# Fitting an antibody to a plant SAP domain-containing protein

A threonine ends the chain of this target, a SAP domain-containing protein from Magnoliopsida, and sits just past the helices of the binding site. The binder is an antibody Fv with a heavy chain (HC) and a light chain (LC), each numbered sequentially. Every structure and binding effect described here is computed, not measured.

Target: MSFHSGENEEPNKTNKRAKQHAESAEVIDKVMDYAAKGKLGSLTIPELKMFLTTKKAKVGGKKEELIQRVTGLLT

Starting design: VH: QVQLVQSGAEVKKTGSSVKVSCKASGYTSSIDVIHWVRQAPGQALEWMGHFFLRNSVTKYNDKFKGRVTLTVDRSMSTAYMELSSLRSEDTAMYYCKTVADGEQYWGQGTMVTVSS VL: DIVMTQSPDSLAVSLGERATINCKSSQSLKFSPDNPGYLTWYQQKPGQPPKLLIYWTSNRASGVPDRFSGSGSGTDFTLTISSLQAEDVAVYYCQNSGLQSHTFGQGTKVEIK

Computed backbone of the complex, before any changes:
């Protein structure tokens, strides 16, 4: 997920939501691809946390704990 | 909540193929991955492979690589496991298992009997 | 491949007594020094699919009675049923449930003595 700092009228909010959704989808696609290949360790902490947030799972802890939670959601 | 219903029992000859279906209902949009697991009579469970729904990436147990094909028909919410070049040792109960929002759901199983 | 070996193959326990099932992996299942590993326990009754009992070594799945507990780390894991009930008669399987390996133990049949 990428940050966007600007918020404006209704059209900008719509564009921000669409862009955030697309960026979230790209991260989720990457997480799922790495999971399928057994390479979760190569993901960044923000990428792991974004997937966990999407699944309404805990996002605290060290990277290895995040990897464990993502693994558990897929097995 | 997800429910998985598998196709009926199959009797097959050696050398043929079988295709088992696994139809999902309920919160099917929450399904992340479908696993296939088999169990020969009186034997341990054996993982065959998985299909990741979001990107259609598959992984197969090397024991079965080349003989197993996993597919999904998204419009029908149905997963398929095809096993080719059947042998008598492929006689087993075949299960689909999904993981949806961190919860496991299992199909009822499909008995496949392979005879010469 | 990681081989999962359970002991014993079968176990007879009196109602209300403790049942203990061991599972050993051929390689460590730890993904870090502080975490025990991706070890899952299933219960399977005749004619039924497996039922998830314990995930990540020691976490009970939803709806699983607290008489079931899991422990262990690395290569040595244990499922304990603190007070066996009649409905606990089943075969129990451990599984390495990591994304790179998905191997099951051979199973342990639990019966009432």
């Amino acid at each position: 997920m990428s940050f966007h700092s600007g918020e404006n009228e209704e059209p900008n909010k719509t564009n921000k939501r669409a862009k955030q959704h697309a960026e979230s989808a790209e991260v989720i696609d990457k997480v799922m691809d790495y999971a399928a290949k057994g390479k979760l360790g190569s993901l960044t902490i923000p990428e792991l946390k974004m997937f966990l947030t999407t699944k309404k799972a805990k996002v605290g802890g060290k990277k290895e704990e995040l990897i464990q939670r993502v693994t558990g959601l897929l097995t | 909540q997800v429910q998985l219903v598998q196709s009926g029992a199959e009797v097959k000859k050696t050398g043929s193929s079988v295709k088992v279906s696994c139809k999902a209902s309920g919160y099917t949009s929450s399904i992340d991955v479908i696993h296939w697991v088999r169990q020969a009579p009186g034997q341990a469970l054996e993982w065959m492979g998985h299909f990741f729904l979001r990107n259609s990436v598959t992984k197969y147990n090397d024991k079965f690589k080349g003989r197993v094909t996993l597919t999904v028909d998204r419009s029908m919410s149905t997963a398929y496991m095809e096993l080719s070049s059947l042998r008598s040792e492929d006689t087993a109960m075949y299960y689909c298992k999904t993981v949806a929002d961190g919860e496991q759901y299992w199909g009822q199983g499909t008995m496949v009997t392979v005879s010469s | 491949d990681i081989v999962m070996t359970q002991s014993p193959d079968s176990l007879a326990v009196s109602l209300g007594e403790r049942a203990t099932i061991n599972c050993k992996s051929s390689q460590s299942l730890k993904f870090s020094p502080d975490n025990p590993g991706y070890l899952t326990w299933y219960q399977q009754k005749p004619g039924q699919p497996p039922k998830l009992l314990i995930y990540w070594t020691s976490n009970r799945a939803s709806g699983v009675p607290d008489r079931f507990s899991g422990s262990g780390s690395g290569t040595d894991f244990t499922l304990t049923i603190s007070s066996l009930q009649a409905e606990d008669v089943a075969v129990y399987y451990c599984q390495n449930s990591g994304l790179q390996s998905h191997t099951f133990g051979q199973g342990t049949k639990v019966e009432i003595k």

At the start, HC H35, K97 and Q104 hydrogen-bond to the backbone of target L74 or T75, while HC F52 and LC L99 rest on a largely hydrophobic surface nearby. Charged residues pair up around this centre. The starting design is the first running best.

## Round 1: LC position 34

What does D to N at LC position 34, in CDR-L1, do?

Result: Predicted binding is unchanged, and the running best stays. Aspartate forms a salt bridge with target K62, whereas neutral asparagine only grazes target E64. The bridge seems to contribute little.

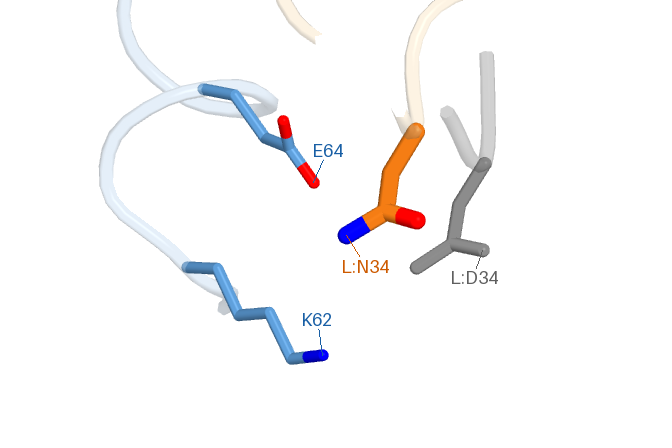
D to N at LC position 34 near target K62 and E64, with the old side chain gray, the new one orange and target residues blue. In every panel, a dashed line is a polar contact in that particular model; the text counts only contacts that most of the models share.

## Round 2: LC position 36

How does P to T at LC position 36, also in CDR-L1, fare?

Result: It ranks better and becomes the running best. Proline has no lasting target contact, but threonine packs against target I67. LC Y38 gains a hydrogen bond to target T75 as LC S97 loses one, and replaces LC W56 against target G72. Removing proline's rigid ring may let the loop settle more comfortably.

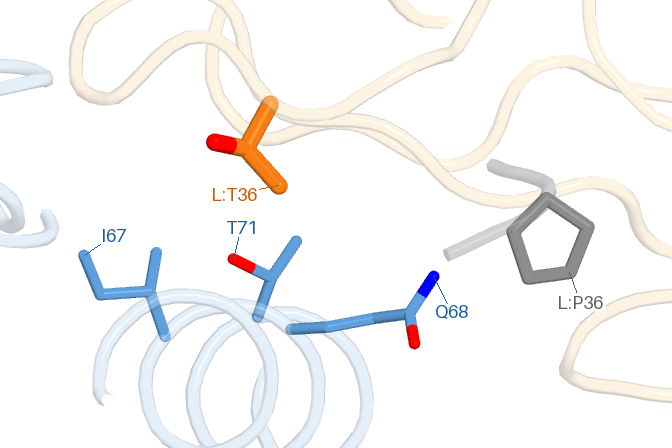
P to T at LC position 36 near target I67, Q68 and T71, with the old binder laid onto the new pose.

## Round 3: HC position 32 and LC position 31

What follows from D to Q at HC position 32 (CDR-H1) with F to H at LC position 31 (CDR-L1)?

Result: Predicted binding is unchanged, so neither is kept. Glutamine gives up aspartate's salt bridge to target K55, keeps target L74 and adds target M32. HC D101 also loses its bridge to K55. Histidine drops phenylalanine's contact with target E64, which LC K30 picks up. The new packing may offset the losses.

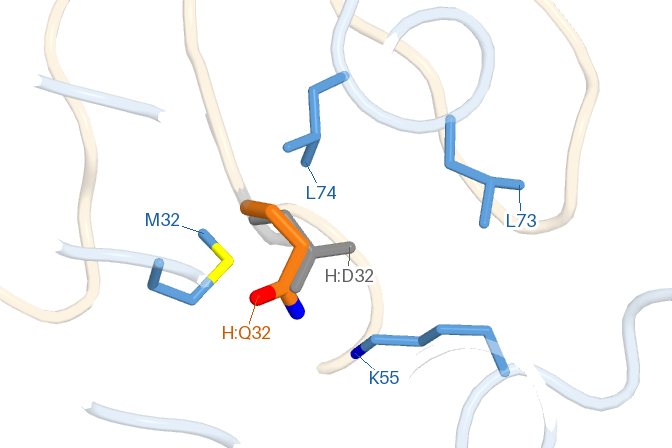
D to Q at HC position 32, with target M32, K55, L73 and L74.

## Round 4: HC positions 52 and 99

What happens with F to V at HC position 52 (CDR-H2) and V to Y at HC position 99 (CDR-H3)?

Result: The pair ranks far worse and is dropped, with no reliable pose to inspect. In the running best, the phenylalanine covers target M32, A35, A36 and L74, and the valine meets target L74 and T75. Shrinking one could leave a gap, and enlarging the other could cause crowding.

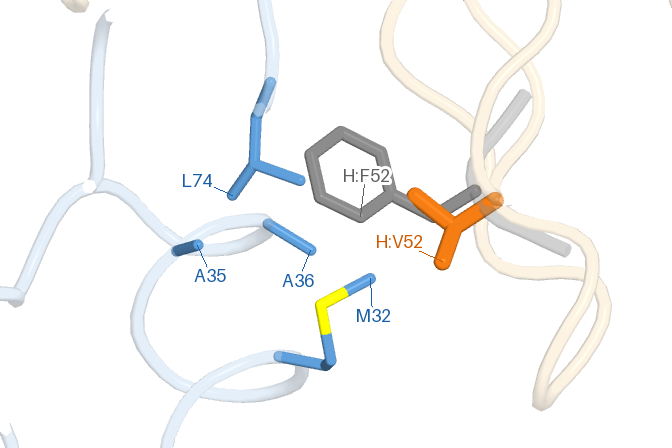
F to V at HC position 52, laid onto the earlier pose beside target M32, A35, A36 and L74.

## Round 5: LC position 97

What is the effect of S to R at LC position 97, in CDR-L3?

Result: Predicted binding is greatly reduced, and the mutation is discarded. Serine lightly touches target T71 and T75. The variant cannot be placed with confidence, but a long, charged arginine plausibly lacks room beside the end of the target chain.

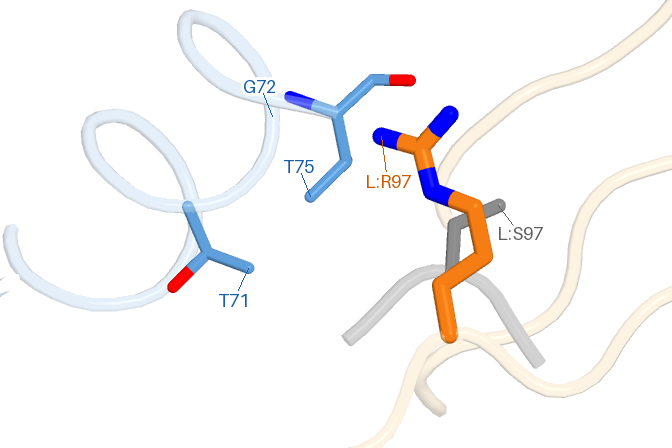
S to R at LC position 97, laid onto the earlier pose beside target T71, G72 and T75.

## Round 6: HC position 33

How does V to L at HC position 33, in CDR-H1, compare?

Result: It comes out behind in the prediction and is not kept. Both side chains pack against target L74, but with leucine, HC F52 and V99 lose that residue and HC D101 loses its bridge to target K55. The longer side chain may nudge its neighbours away.

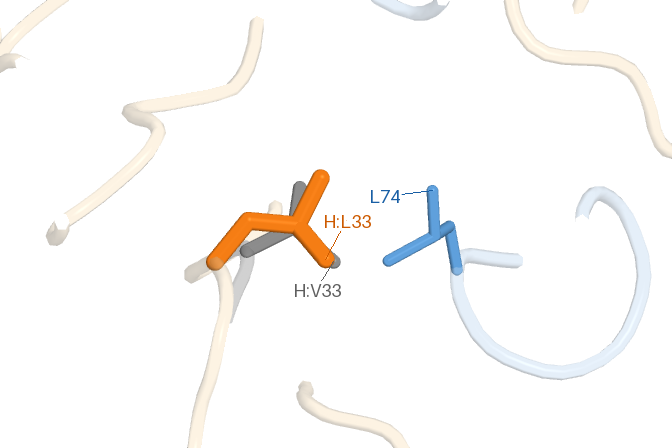
V to L at HC position 33, with target L74.

## Round 7: HC position 54

What comes of R to I at HC position 54, in CDR-H2?

Result: The mutation is predicted to impair binding severely, so arginine stays. Arginine lies against target I28 and M32 and forms a salt bridge with target D29. Isoleucine keeps the hydrophobic contacts but cannot pair with the acid, a likely cause of the drop. HC D32 and V99 also lose target L74.

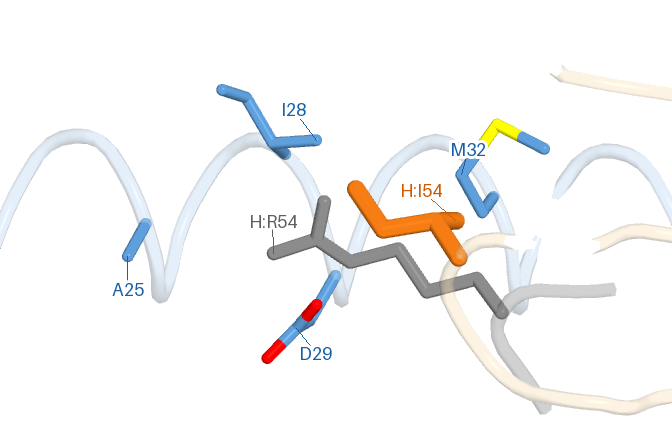
R to I at HC position 54, with target A25, I28, D29 and M32.

## Round 8: HC positions 29 and 33

What do S to E at HC position 29 and V to E at HC position 33, both in CDR-H1, do together?

Result: They rank far worse and are discarded, and no dependable pose emerges. The serine has no stable target contact, while the valine sits against target L74. Burying a charge against leucine is probably costly, though neither glutamate is tested alone.

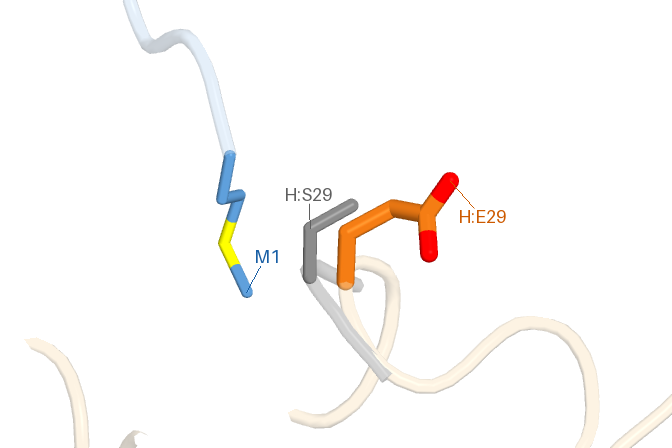
S to E at HC position 29, laid onto the earlier pose, with target M1.

## Round 9: HC position 54 and LC position 99

How does R to L at HC position 54 fare alongside L to P at LC position 99, in CDR-L3?

Result: Predicted binding is sharply reduced, the pose is uncertain, and the running best stands. HC position 54 again loses the charge that pairs with target D29. At LC position 99, leucine spans target A35, L40, T71 and T75, while proline is shorter and constrains the backbone. Either change could be responsible.

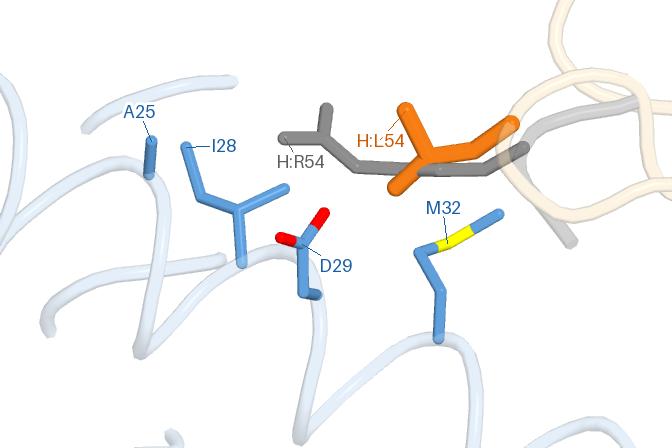
R to L at HC position 54, laid onto the earlier pose beside target A25, I28, D29 and M32.

## Round 10: HC position 54 and LC position 98

What about R to G at HC position 54 with G to L at LC position 98, in CDR-L3?

Result: The variant comes out far behind in the prediction and is set aside, without a trustworthy pose. Glycine removes the whole side chain that serves target I28, D29 and M32. Leucine adds bulk where LC G98 just brushes target T71 and T75. Their effects cannot be separated.

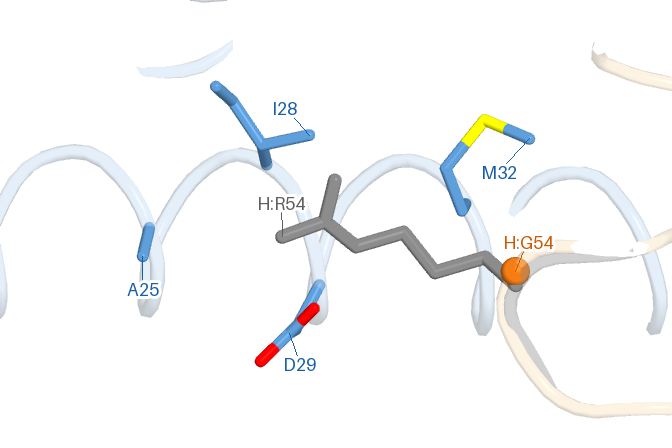
R to G at HC position 54, laid onto the earlier pose beside target A25, I28, D29 and M32.

## Round 11: HC position 32 and LC position 99

What happens with D to Y at HC position 32 and L to M at LC position 99?

Result: The pair ranks far worse and is not carried forward. Tyrosine packs against target K55 and L74 but cannot keep aspartate's salt bridge. Methionine retains target T71 and T75 and gains L74, yet lets go of target A35 and L40. Round 3 tolerates losing the bridge, so tyrosine's bulk or the altered hydrophobic fit seems a likelier cause.

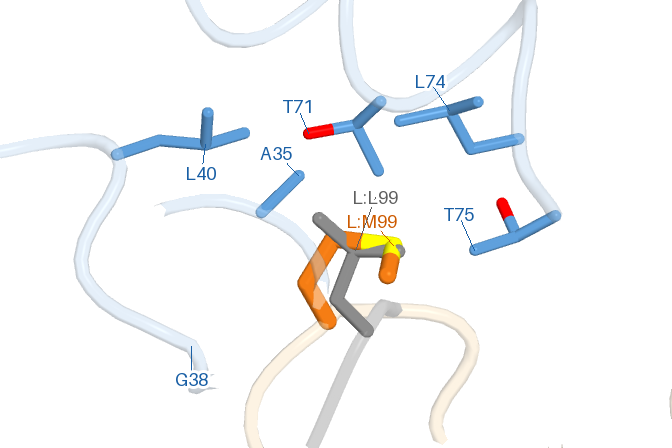
L to M at LC position 99, with target A35, G38, L40, T71, L74 and T75.

## Round 12: HC position 101 and LC position 57

What follows from D to W at HC position 101 (CDR-H3) and T to I at LC position 57 (CDR-L2)?

Result: Predicted binding is improved, and both mutations join the running best. Tryptophan trades aspartate's salt bridge to target K55 for packing against target K55 and K56, whose long carbon chains suit an aromatic ring. HC S30 gains a backbone hydrogen bond to K55, although HC F52 and V99 lose target L74. LC position 57 makes no consistent contact before or after, but an indirect contribution remains possible.

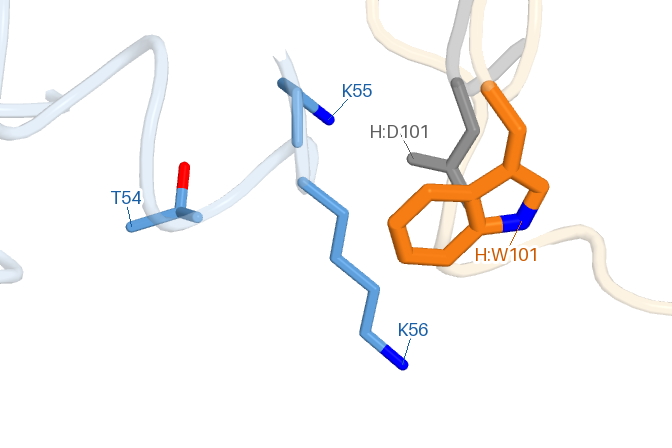
D to W at HC position 101, with target T54, K55 and K56.

## Round 13: LC position 99

What does L to V at LC position 99 do by itself?

Result: It is predicted to impair binding, so leucine stays. Leucine now packs against target A35, L40, L74 and T75. Valine only skims target A35, T71 and T75, and HC S30 loses its hydrogen bond to target K55. One carbon shorter, valine appears unable to fill this hydrophobic patch.

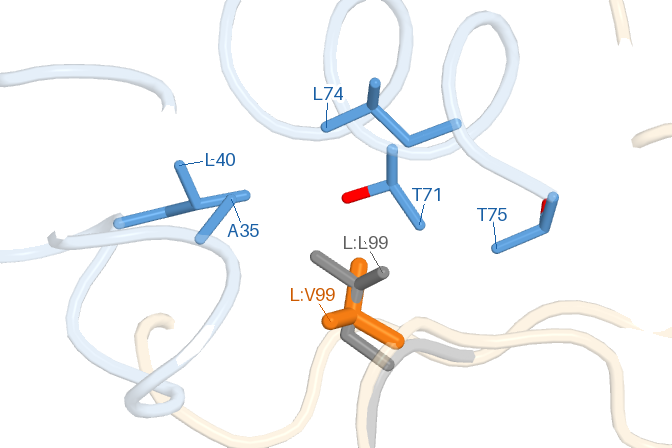
L to V at LC position 99, with target A35, L40, T71, L74 and T75.

## Round 14: LC positions 33 and 34

How do P to G at LC position 33 and D to N at LC position 34, neighbours in CDR-L1, compare?

Result: They rank level with the running best, which stays. Glycine loses proline's backbone hydrogen bond to target G41. Asparagine, replacing an aspartate that now only grazes target G38, bonds to the G41 backbone and packs against target K39. One link may simply replace the other.

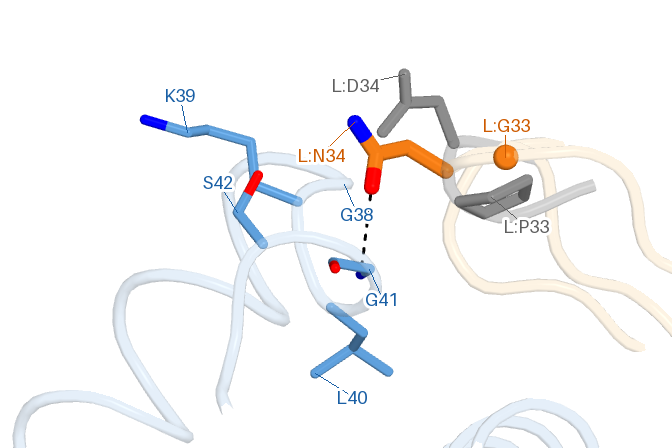
P to G at LC position 33 and D to N at LC position 34, with target G38 through S42.

## Round 15: LC positions 34 and 99

What comes of combining D to N at LC position 34 with L to V at LC position 99?

Result: The combination ranks worse and is dropped. Asparagine again bonds to the backbone of target G41, and LC Q100 gains a hydrogen bond to the backbone of target A36. Valine packs only against target T71, giving up leucine's broad coverage. As in round 13, the shorter side chain is the likely liability.

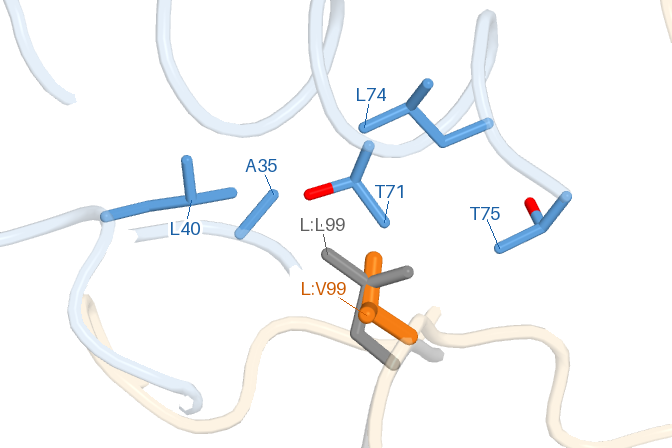
L to V at LC position 99, with target A35, L40, T71, L74 and T75.

## Round 16: LC position 34

How does D to N at LC position 34 fare alone in the present running best?

Result: Predicted binding is unchanged, and aspartate is retained. Its glancing contact with target G38 becomes equally light contact with target G38, K39, G41 and S42. This position seems indifferent to the charge, which supports blaming valine in round 15.

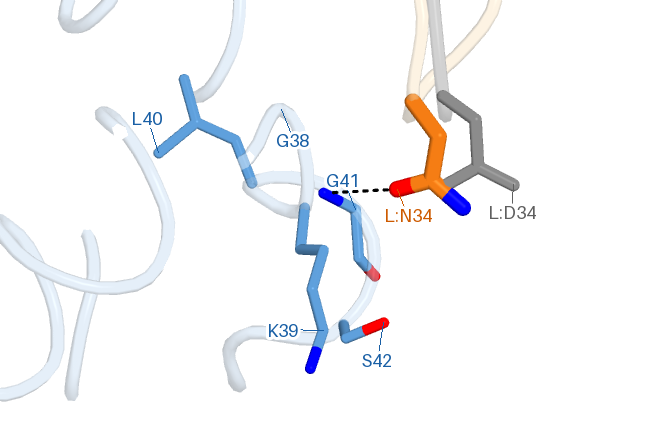
D to N at LC position 34, with target G38 through S42.

## Round 17: LC position 97

What is the effect of S to G at LC position 97?

Result: The variant ranks about the same and is not adopted. Serine only brushes target T75, whereas glycine hydrogen-bonds to it through the backbone, and LC Y38 loses its own bond to T75. Together with round 5, this suggests that small size matters more here than serine's hydroxyl.

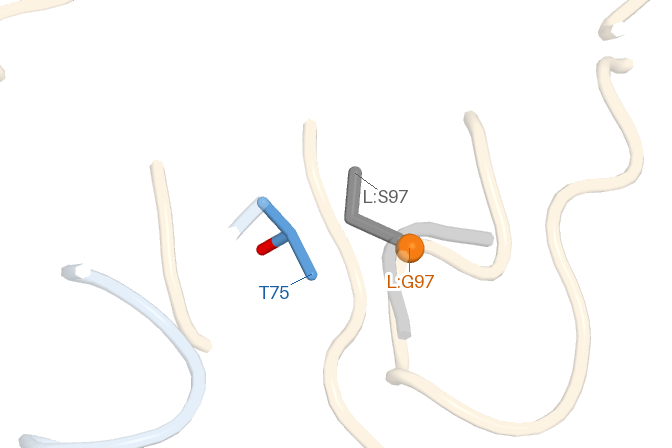
S to G at LC position 97, with target T75.

## Round 18: HC positions 54 and 55

What happens with R to Q at HC position 54 and N to R at HC position 55, both in CDR-H2?

Result: Predicted binding is unchanged, and the running best stands. Glutamine keeps target M32, loses target I28 and replaces the salt bridge to target D29 with a hydrogen bond. The new arginine, replacing an asparagine with only faint contacts, bridges to target D29 and D33 but lies near the like charge of target K37. Unlike rounds 7, 9 and 10, this variant keeps polar partners for D29, which may explain why it holds level.

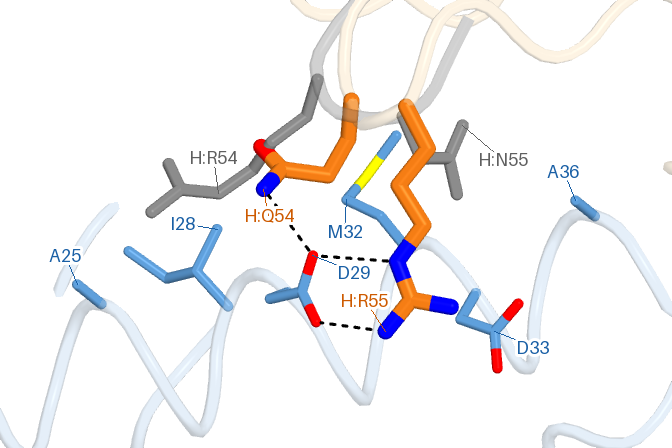
R to Q at HC position 54 and N to R at HC position 55, with target A25, I28, D29, M32, D33 and A36.

## The best design

The best design comes from round 12. It carries P to T at LC position 36, T to I at LC position 57 and D to W at HC position 101. It ranks far better than the start, and its predicted interface is moderately confident.

Final design: VH: QVQLVQSGAEVKKTGSSVKVSCKASGYTSSIDVIHWVRQAPGQALEWMGHFFLRNSVTKYNDKFKGRVTLTVDRSMSTAYMELSSLRSEDTAMYYCKTVAWGEQYWGQGTMVTVSS VL: DIVMTQSPDSLAVSLGERATINCKSSQSLKFSPDNTGYLTWYQQKPGQPPKLLIYWISNRASGVPDRFSGSGSGTDFTLTISSLQAEDVAVYYCQNSGLQSHTFGQGTKVEIK

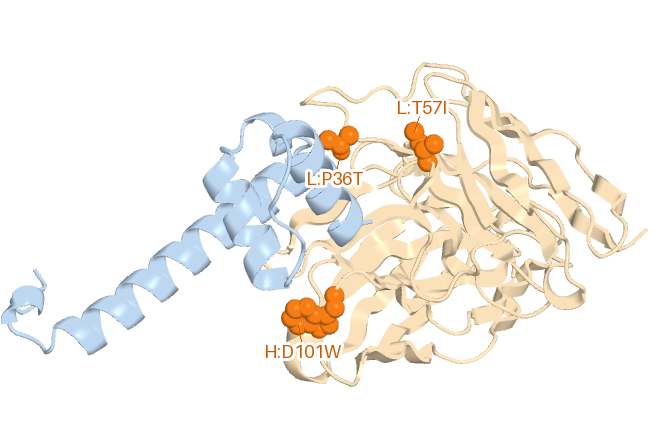
The whole final complex, with the target pale blue, the binder pale orange and side chains that differ from the start as orange spheres.

## What this target wants

The predictions favor a close fit around target L74 and T75. HC H35, K97 and Q104 bond to their backbone, and LC Y38 adds a hydrogen bond to T75. Hydrophobic side chains of particular sizes complete the centre: valine at HC position 33, leucine at LC position 99 to reach target A35 and L40, and probably phenylalanine at HC position 52 over target M32, A35 and A36. LC position 97 does best small.

Around that centre, the predictions favor a positive or polar partner for target D29 in CDR-H2, such as HC R54. They also favor threonine over proline at LC position 36, and tryptophan at HC position 101 against target K55 and K56, though that gain is seen only alongside LC I57. LC position 34 accepts aspartate or asparagine.

The changes they disfavor are a hydrophobic replacement for HC R54, a shorter side chain at LC position 99, and extra bulk or charge crowded against the target's last two residues.